User: A leucine on a helix of dynactin subunit 5, from Dikarya, lies amid a nonpolar patch edged by acidic side chains. That is the site for this 82-residue minibinder.

Target: MASSQSGYIITDTGNKVSRKAEILGLRNIVLGGKTIIKPNVQIRGDLVRVSASGGGAISVAIGRYCLLDDGCLIKPPAKPYKGQLSYYPIKIGDHVHIGANTTIEAAQIGSNVIIGKNCIIGKFAIIKDCVRIDDNTHIPAGMVIPPLSLVSARRKGGPKPEDETGRYAGVIHGIGEVVEELPEVTQLLIDAETRDFYTAWKPEQ

Starting binder: DEDLLEDLYDFFWSTLVGLEKVYKEEKDEELFKDLKYLIRKAFKDLEKNIDNKEAKYYIKRYQKLIEIVFDYYEKKFEKDNQ

Backbone model:
């Protein structure tokens, strides 16, 4: 009934986090408020730099009015450091919707960004503000997507090795390419859409 | 269905591109007002003539969003006239 109706934890700042989400390293994660985290999302806040100590080390920062849709994976990007893997922070801005089953290993995602479902955002990619990325898109490691970009998935090749674990079975990824410049009003529209989404959102969705 | 929803999105997108062009390239406030009227009428006709519930939901969403866009550009025209 009321206690089980949401299946969500509601924070003081209005974040709504599914009890089925797997949030690791919570002390290293910051949420900006009014952000929705749906079931089966995994946030790897436990993955930190080699020399990081406990407390105060932010691994994943996510702004306000964001959506992490079903099954998203938020994993700090790794690279070798002194003979072992070191993981570096992900910063995600405000008004960001990340579609179902999308994997994020970016260094940075700006504000007012809409990412489709089944996407792979490669290690240390930088997605600037006001970007839309189509479903089934692979953004290669280190790629920088400029502001006001519409990124289309072109049909090409299979997923990266980590995606071969079956997570993307049956999904044909295209390599992301900027195909259009979005209208200057994109910020206003995504701001409005994400605010309205939060206001109207109910757990059974 | 998916084709209808995609067509609605494409229509909405084309209105955004058209309004931006009128402001930036034509700089024609009278043309903008005419387009505003025509776009409003087009969405109203779409809502009236389409019986798919999901499509109606998106049409109403686009109507709300396009009004934000109208306000944005009208303020820019007003500022340009100062």

How do the two meet?

Model: These structures and binding effects are computed rather than measured, so they may be mistaken. That leucine is the target's Leu189, and the binder's Phe12, Leu16, Leu65 and Val69 surround it. From the binder's first helix, Trp13 and Glu20 reach the target loop carrying Pro183. From its third, Tyr72 and Tyr73 cover target Val185, while Lys24 and Lys64 form salt bridges with target Glu184 and Asp196, respectively. Each variant edits the binder and is compared with the parent, the best design so far.

User: What do Y9D and L65F do together?

Model: They are expected to make little difference, so the parent stays. Tyr9 only grazes target Arg132, and Asp9 finds no lasting partner. Phe65 keeps the leucine's contacts with target Leu189 and Glu193 and adds Ala192, so a ring seems to fit without obvious benefit.

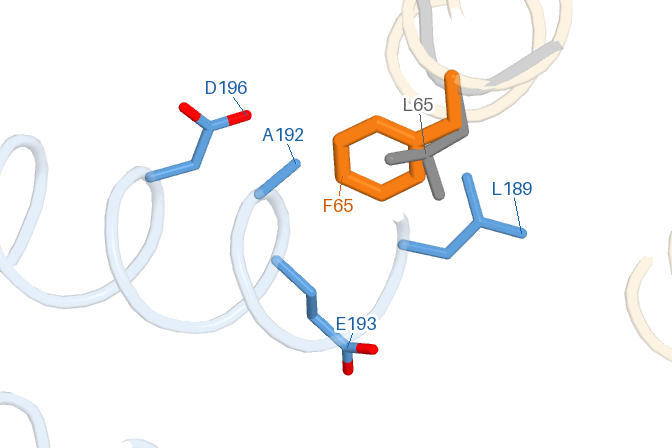
L65F is shown beside Leu189, Ala192, Glu193 and Asp196, with the old side chain gray, the new one orange and target residues blue. Each close-up shows one of several predicted models, with close polar atoms joined by dashes; the text follows the consensus of the predictions, so the two can differ.

User: And F12I with R61L?

Model: That pair is expected to hurt, and the variant cannot be placed reliably on the target. In the parent, Phe12 rests on target Leu189 and Arg61 brushes Glu193. Losing either the ring or a positive charge near that acid could be responsible.

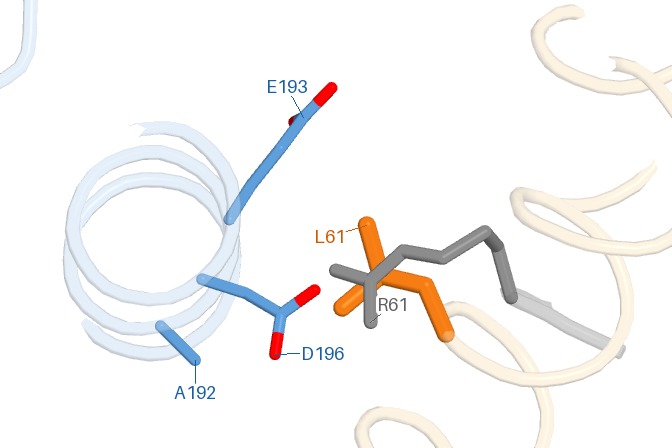
R61L is shown near target Ala192, Glu193 and Asp196.

User: What about Y72T alone?

Model: It is expected to hurt badly. Tyr72 hydrogen-bonds to target Glu184 and lies against Glu184, Val185 and Leu188, whereas the variant has no dependable binding position. Threonine also has a hydroxyl, but is probably too short to cover that surface.

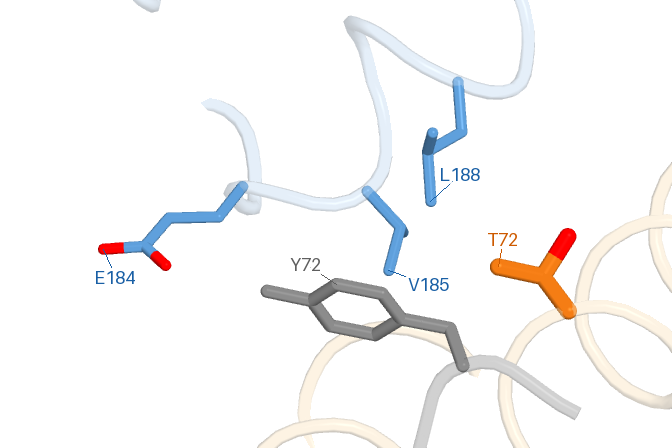
Y72T is shown with target Glu184, Val185 and Leu188.

User: Suppose E20V comes with Y73V.

Model: Together they are expected to hurt severely, leaving the complex's arrangement uncertain. The parent's Glu20 touches target Pro183 and hydrogen-bonds to the backbone of Glu184, despite their like charges, while Tyr73 covers Val185. Valine's side chain can neither make that bond nor reach as far as tyrosine, and either loss may matter.

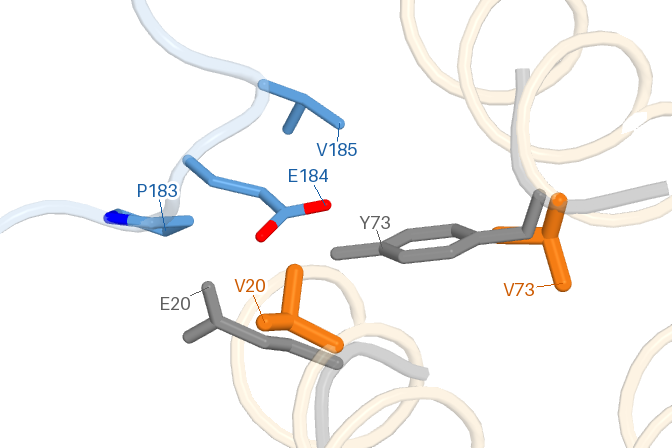
E20V and Y73V are overlaid on the parent's pose beside target Pro183, Glu184 and Val185.

User: How do R61Y and Y72F fare?

Model: The expected effect is about neutral, and neither is kept. Tyr61 lies against target Asp196 and hydrogen-bonds to it, where arginine only skimmed Glu193. Phe72 retains the packing on target Glu184, Val185 and Leu188 but loses the hydrogen bond, and binder Tyr73 slips off Val185. Gains and losses may cancel, though the ring at 72 seems more important than its hydroxyl.

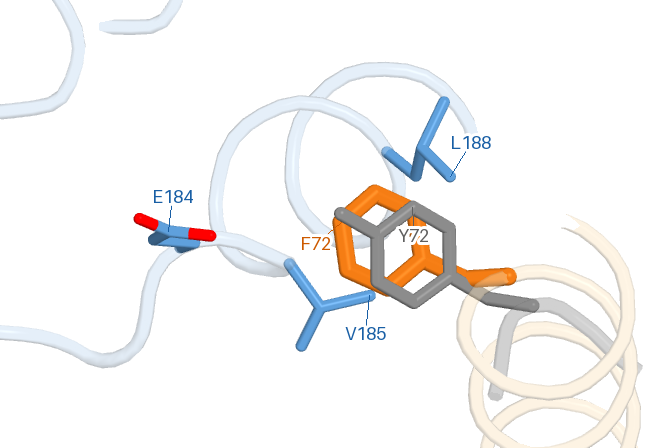
Y72F is shown against target Glu184, Val185 and Leu188.

User: What happens with L16V?

Model: This edit is expected to help, and the variant becomes the parent. Val16 touches target Pro183 and Leu189 just as leucine does, while binder Val69 loses contact with Val185. The contacts don't explain the gain; perhaps a smaller side chain settles more easily here.

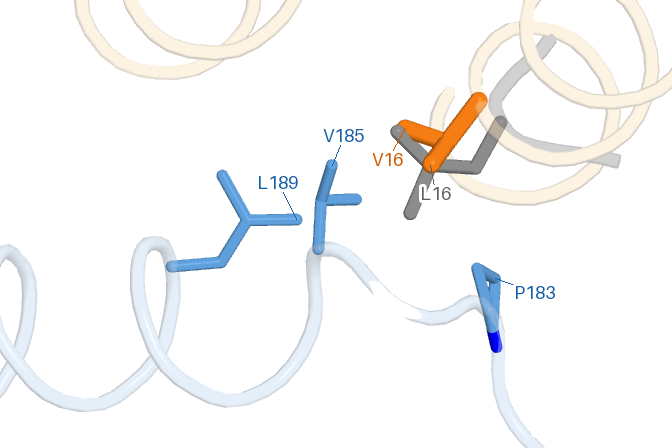
L16V is shown among target Pro183, Val185 and Leu189.

User: On that parent, what about E20R and L65V?

Model: They are expected to hurt greatly, and no trustworthy placement emerges. Arginine might seem a good match for target Glu184, but it cannot accept a backbone hydrogen bond as Glu20 can. Valine also has less reach than Leu65 toward target Leu189 and Glu193. The two effects cannot be separated.

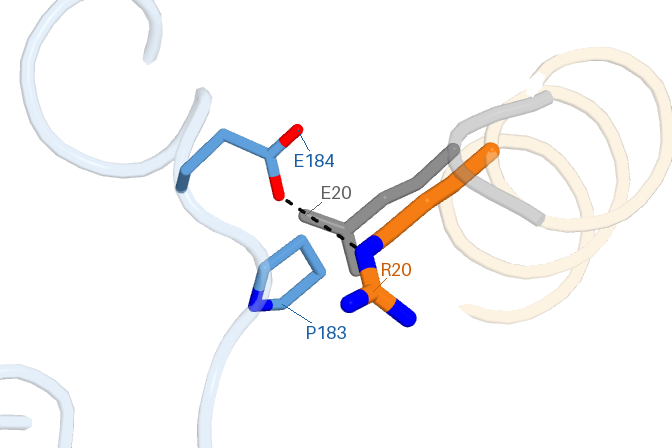
E20R is shown near target Pro183 and Glu184.

User: And W13T combined with Y72F?

Model: This combination is expected to hurt a great deal, with the binder's position left unresolved. It removes the large Trp13 ring from target Pro183 and the Tyr72 hydroxyl from Glu184. Since Phe72 is tolerated alongside Tyr61, suspicion falls on Thr13, although Tyr61 may be compensating in that variant.

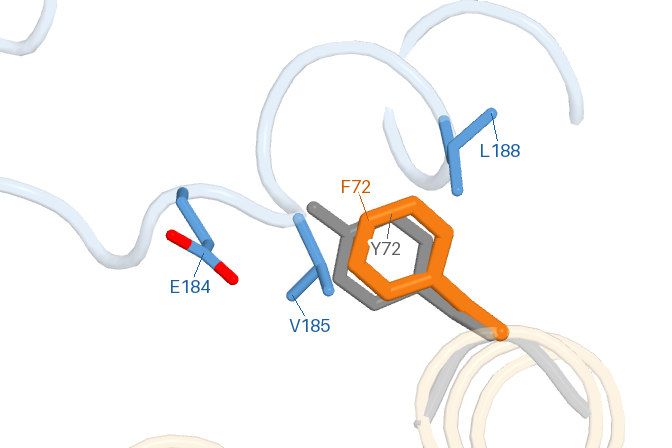
Y72F is overlaid on the parent's pose beside target Glu184, Val185 and Leu188.

User: What do Y9F and L65I give?

Model: Both look conservative, yet together they are expected to hurt sharply, and the modelled docking is unreliable. Tyr9 has only a glancing contact with target Arg132, while Leu65 sits on Leu189 and Glu193. Isoleucine, like valine, branches next to the backbone, which may suit position 65 poorly, but neither appears there as a lone edit.

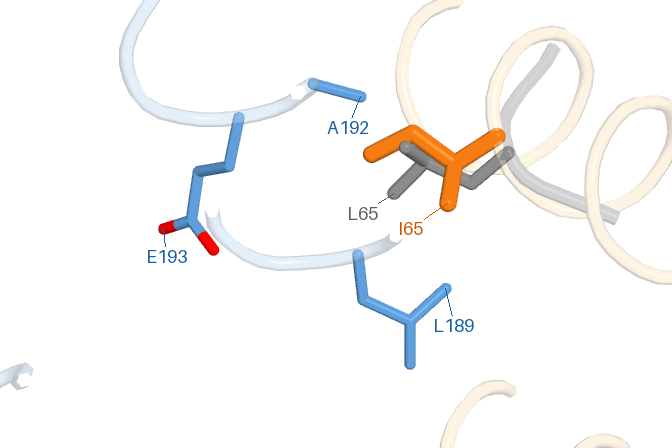
L65I is shown with target Leu189, Ala192 and Glu193.

User: How about V16M with L65W?

Model: The larger side chains are expected to hurt, so Val16 and Leu65 stay. Met16 adds target Val185 to its contacts with Pro183 and Leu189. Trp65 keeps Glu193 and hydrogen-bonds to Asp196, but leaves Leu189. The added bulk may fit awkwardly despite the new contacts.

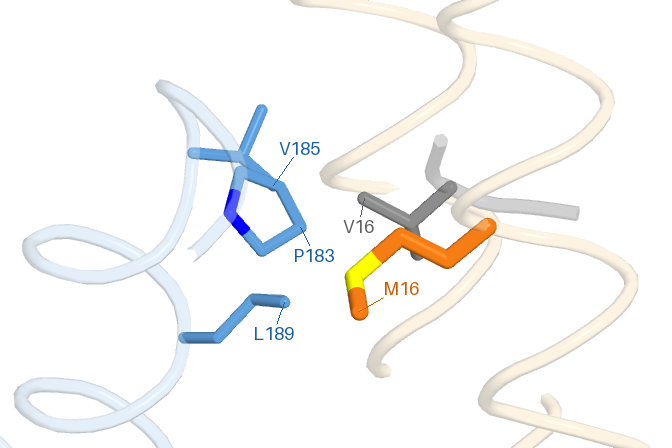
V16M is shown among target Pro183, Val185 and Leu189.

User: What about W13Y and L65R?

Model: These are expected to help, and both pass into the parent. Where Trp13 rests only on target Pro183, Tyr13 also lies against Leu182 and Glu180 and hydrogen-bonds to the latter. Arg65 gives up target Leu189 but stays against Glu193, bringing positive charge to an acidic stretch. Either edit could supply the gain.

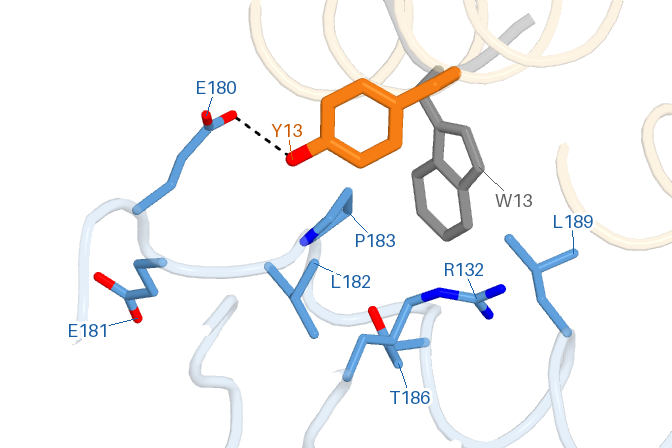
W13Y is shown with target Arg132, Glu180, Leu182, Pro183 and neighboring residues.

User: What does V17F do?

Model: It is expected to hurt and is left behind. Val17 hardly reaches target Pro183, while Phe17 presses on both Leu182 and Pro183. However, binder Tyr13 loses Leu182 and Glu180, hydrogen bond included. The new ring seems to displace a useful neighbor, which a new bond from binder Tyr73 to target Glu184 does not offset.

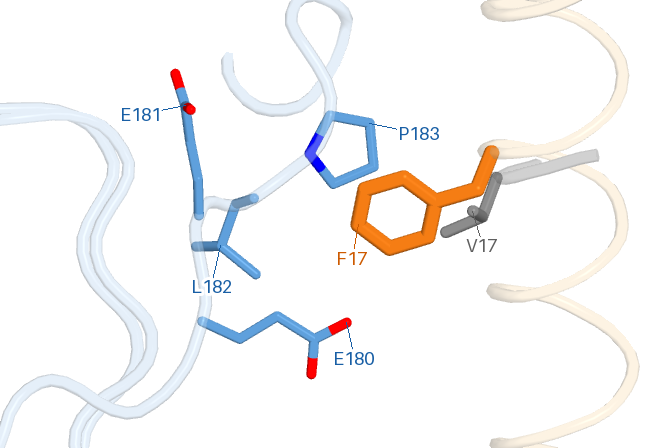
V17F is shown beside target Glu180, Glu181, Leu182 and Pro183.

User: And Y73F?

Model: Removing that hydroxyl is expected to hurt, so tyrosine stays. Both rings lie against target Glu184 and Val185, and the contacts offer no clear reason. A polar tip may simply be more comfortable beside the glutamate.

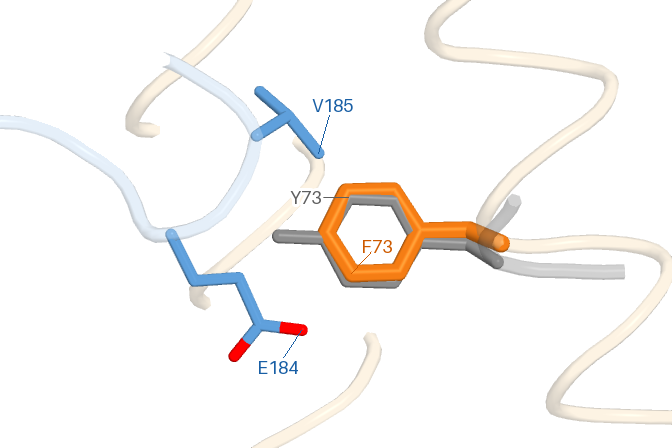
Y73F is shown against target Glu184 and Val185.

User: How do D34K and R61Q turn out?

Model: The pair is expected to help and is carried forward. Position 34, on the binder's second helix, makes no stable target contact with either side chain. Arg61 skims target Glu193, Asp196 and Phe197, and Gln61 skims only Asp196. Contacts don't account for the result, though the edits do raise the binder's net charge, which may suit this acidic site.

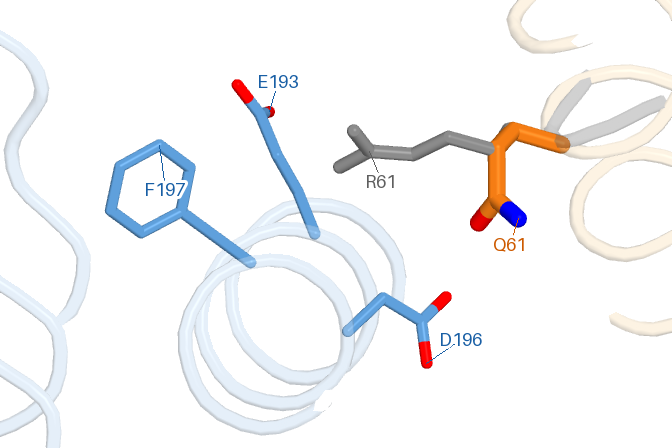
R61Q is shown near target Glu193, Asp196 and Phe197.

User: What about E20D with V69A?

Model: Shortening both is expected to help, giving a new parent. Asp20 stays on target Pro183, dropping both the backbone bond and the like-charge encounter with Glu184. Ala69 only brushes target Val185 and Leu189, where valine sits firmly on Leu189.

The interface also shifts. Binder Ile68 gains Leu189 and Tyr9 hydrogen-bonds to target Arg132, while Phe12 leaves Leu189, Tyr13 leaves Pro183 and Tyr72 stops packing against Glu184. Less repulsion or a better seating could explain the gain, with neither edit singled out.

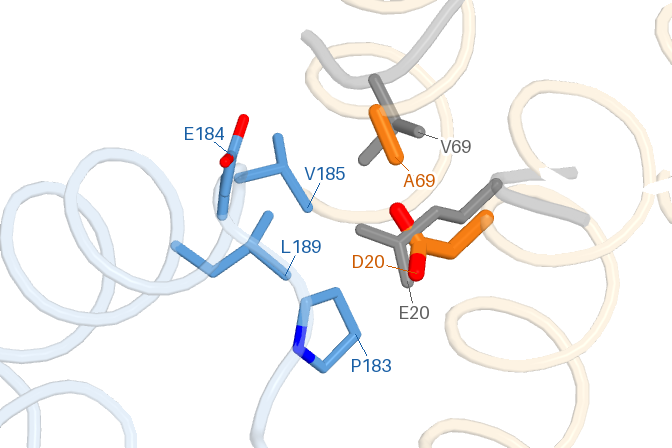
E20D and V69A are shown with target Pro183, Glu184, Val185 and Leu189.

User: And Q61N together with Y73M?

Model: They are expected to hurt heavily. Asn61 loses glutamine's faint touch on target Asp196, and Met73 fails to hold the tyrosine's contact with Val185, although binder Val17 gains Pro183. Met73 is the likelier cause, since the other variants that replace Tyr73 also fall behind.

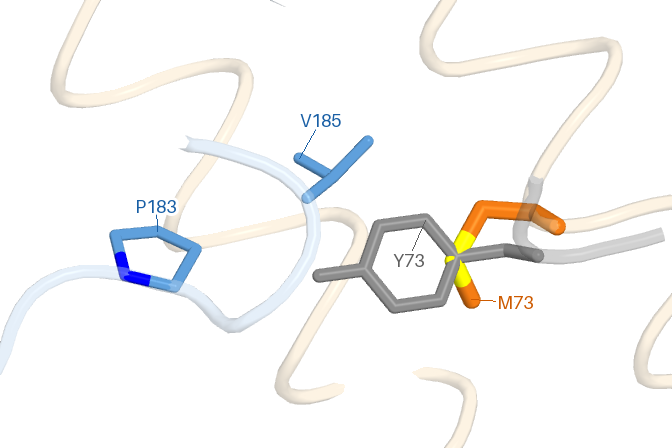
Y73M is shown near target Pro183 and Val185.

User: What do N52E and K64R do?

Model: No real change is expected, so the parent stands. Loop position 52 has no lasting target contact either way, and Arg64 preserves lysine's salt bridge with target Asp196. Elsewhere, binder Val17 gains target Pro183, and Asp20 bonds to the backbone of Glu184 while nearing its like charge.

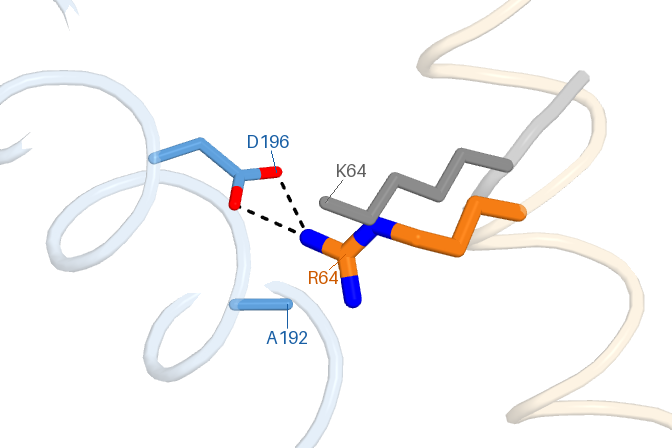
K64R is shown with target Ala192 and Asp196.

User: Which design comes out best overall?

Model: It is the one carrying W13Y, L16V, E20D, D34K, R61Q, L65R and V69A. It is expected to bind far better than the start, and its interface is predicted with confidence.

Final binder: DEDLLEDLYDFFYSTVVGLDKVYKEEKDEELFKKLKYLIRKAFKDLEKNIDNKEAKYYIKQYQKRIEIAFDYYEKKFEKDNQ

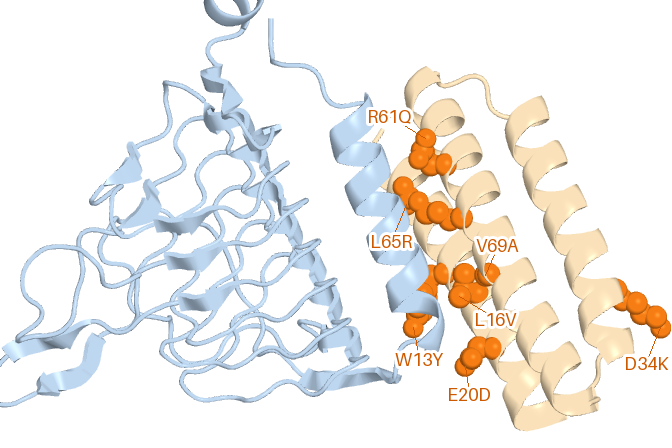
The final complex shows the target in pale blue and the binder in pale orange, with side chains that differ from the start as orange spheres.

User: So what does this target want from a binder?

Model: The predictions favor compact nonpolar side chains in the center, with tyrosines around them. Binder Val16 meets target Pro183 and Leu189, and Ile68 covers Leu188 and Leu189, with a small alanine next door at 69. Tyr72 spans target Val185 and Leu188 and hydrogen-bonds to Glu184, while Tyr73 also rests on Val185. On the other flank, Tyr13 bonds to target Glu180 and lies against Leu182, and Tyr9 bonds to Arg132.

Toward the target's acidic end, they favor positive charge: lysine or arginine at binder position 64 for Asp196, and Arg65 against Glu193. A short aspartate at 20 is accommodated beside target Pro183.

They argue against losing the ring at 72, replacing Tyr73 even with phenylalanine, or crowding Tyr13 with a bulky residue at 17. On weaker evidence, from paired edits, they also disfavor isoleucine at 12, threonine at 13, methionine at 16, valine or arginine at 20, and valine, isoleucine or tryptophan at 65.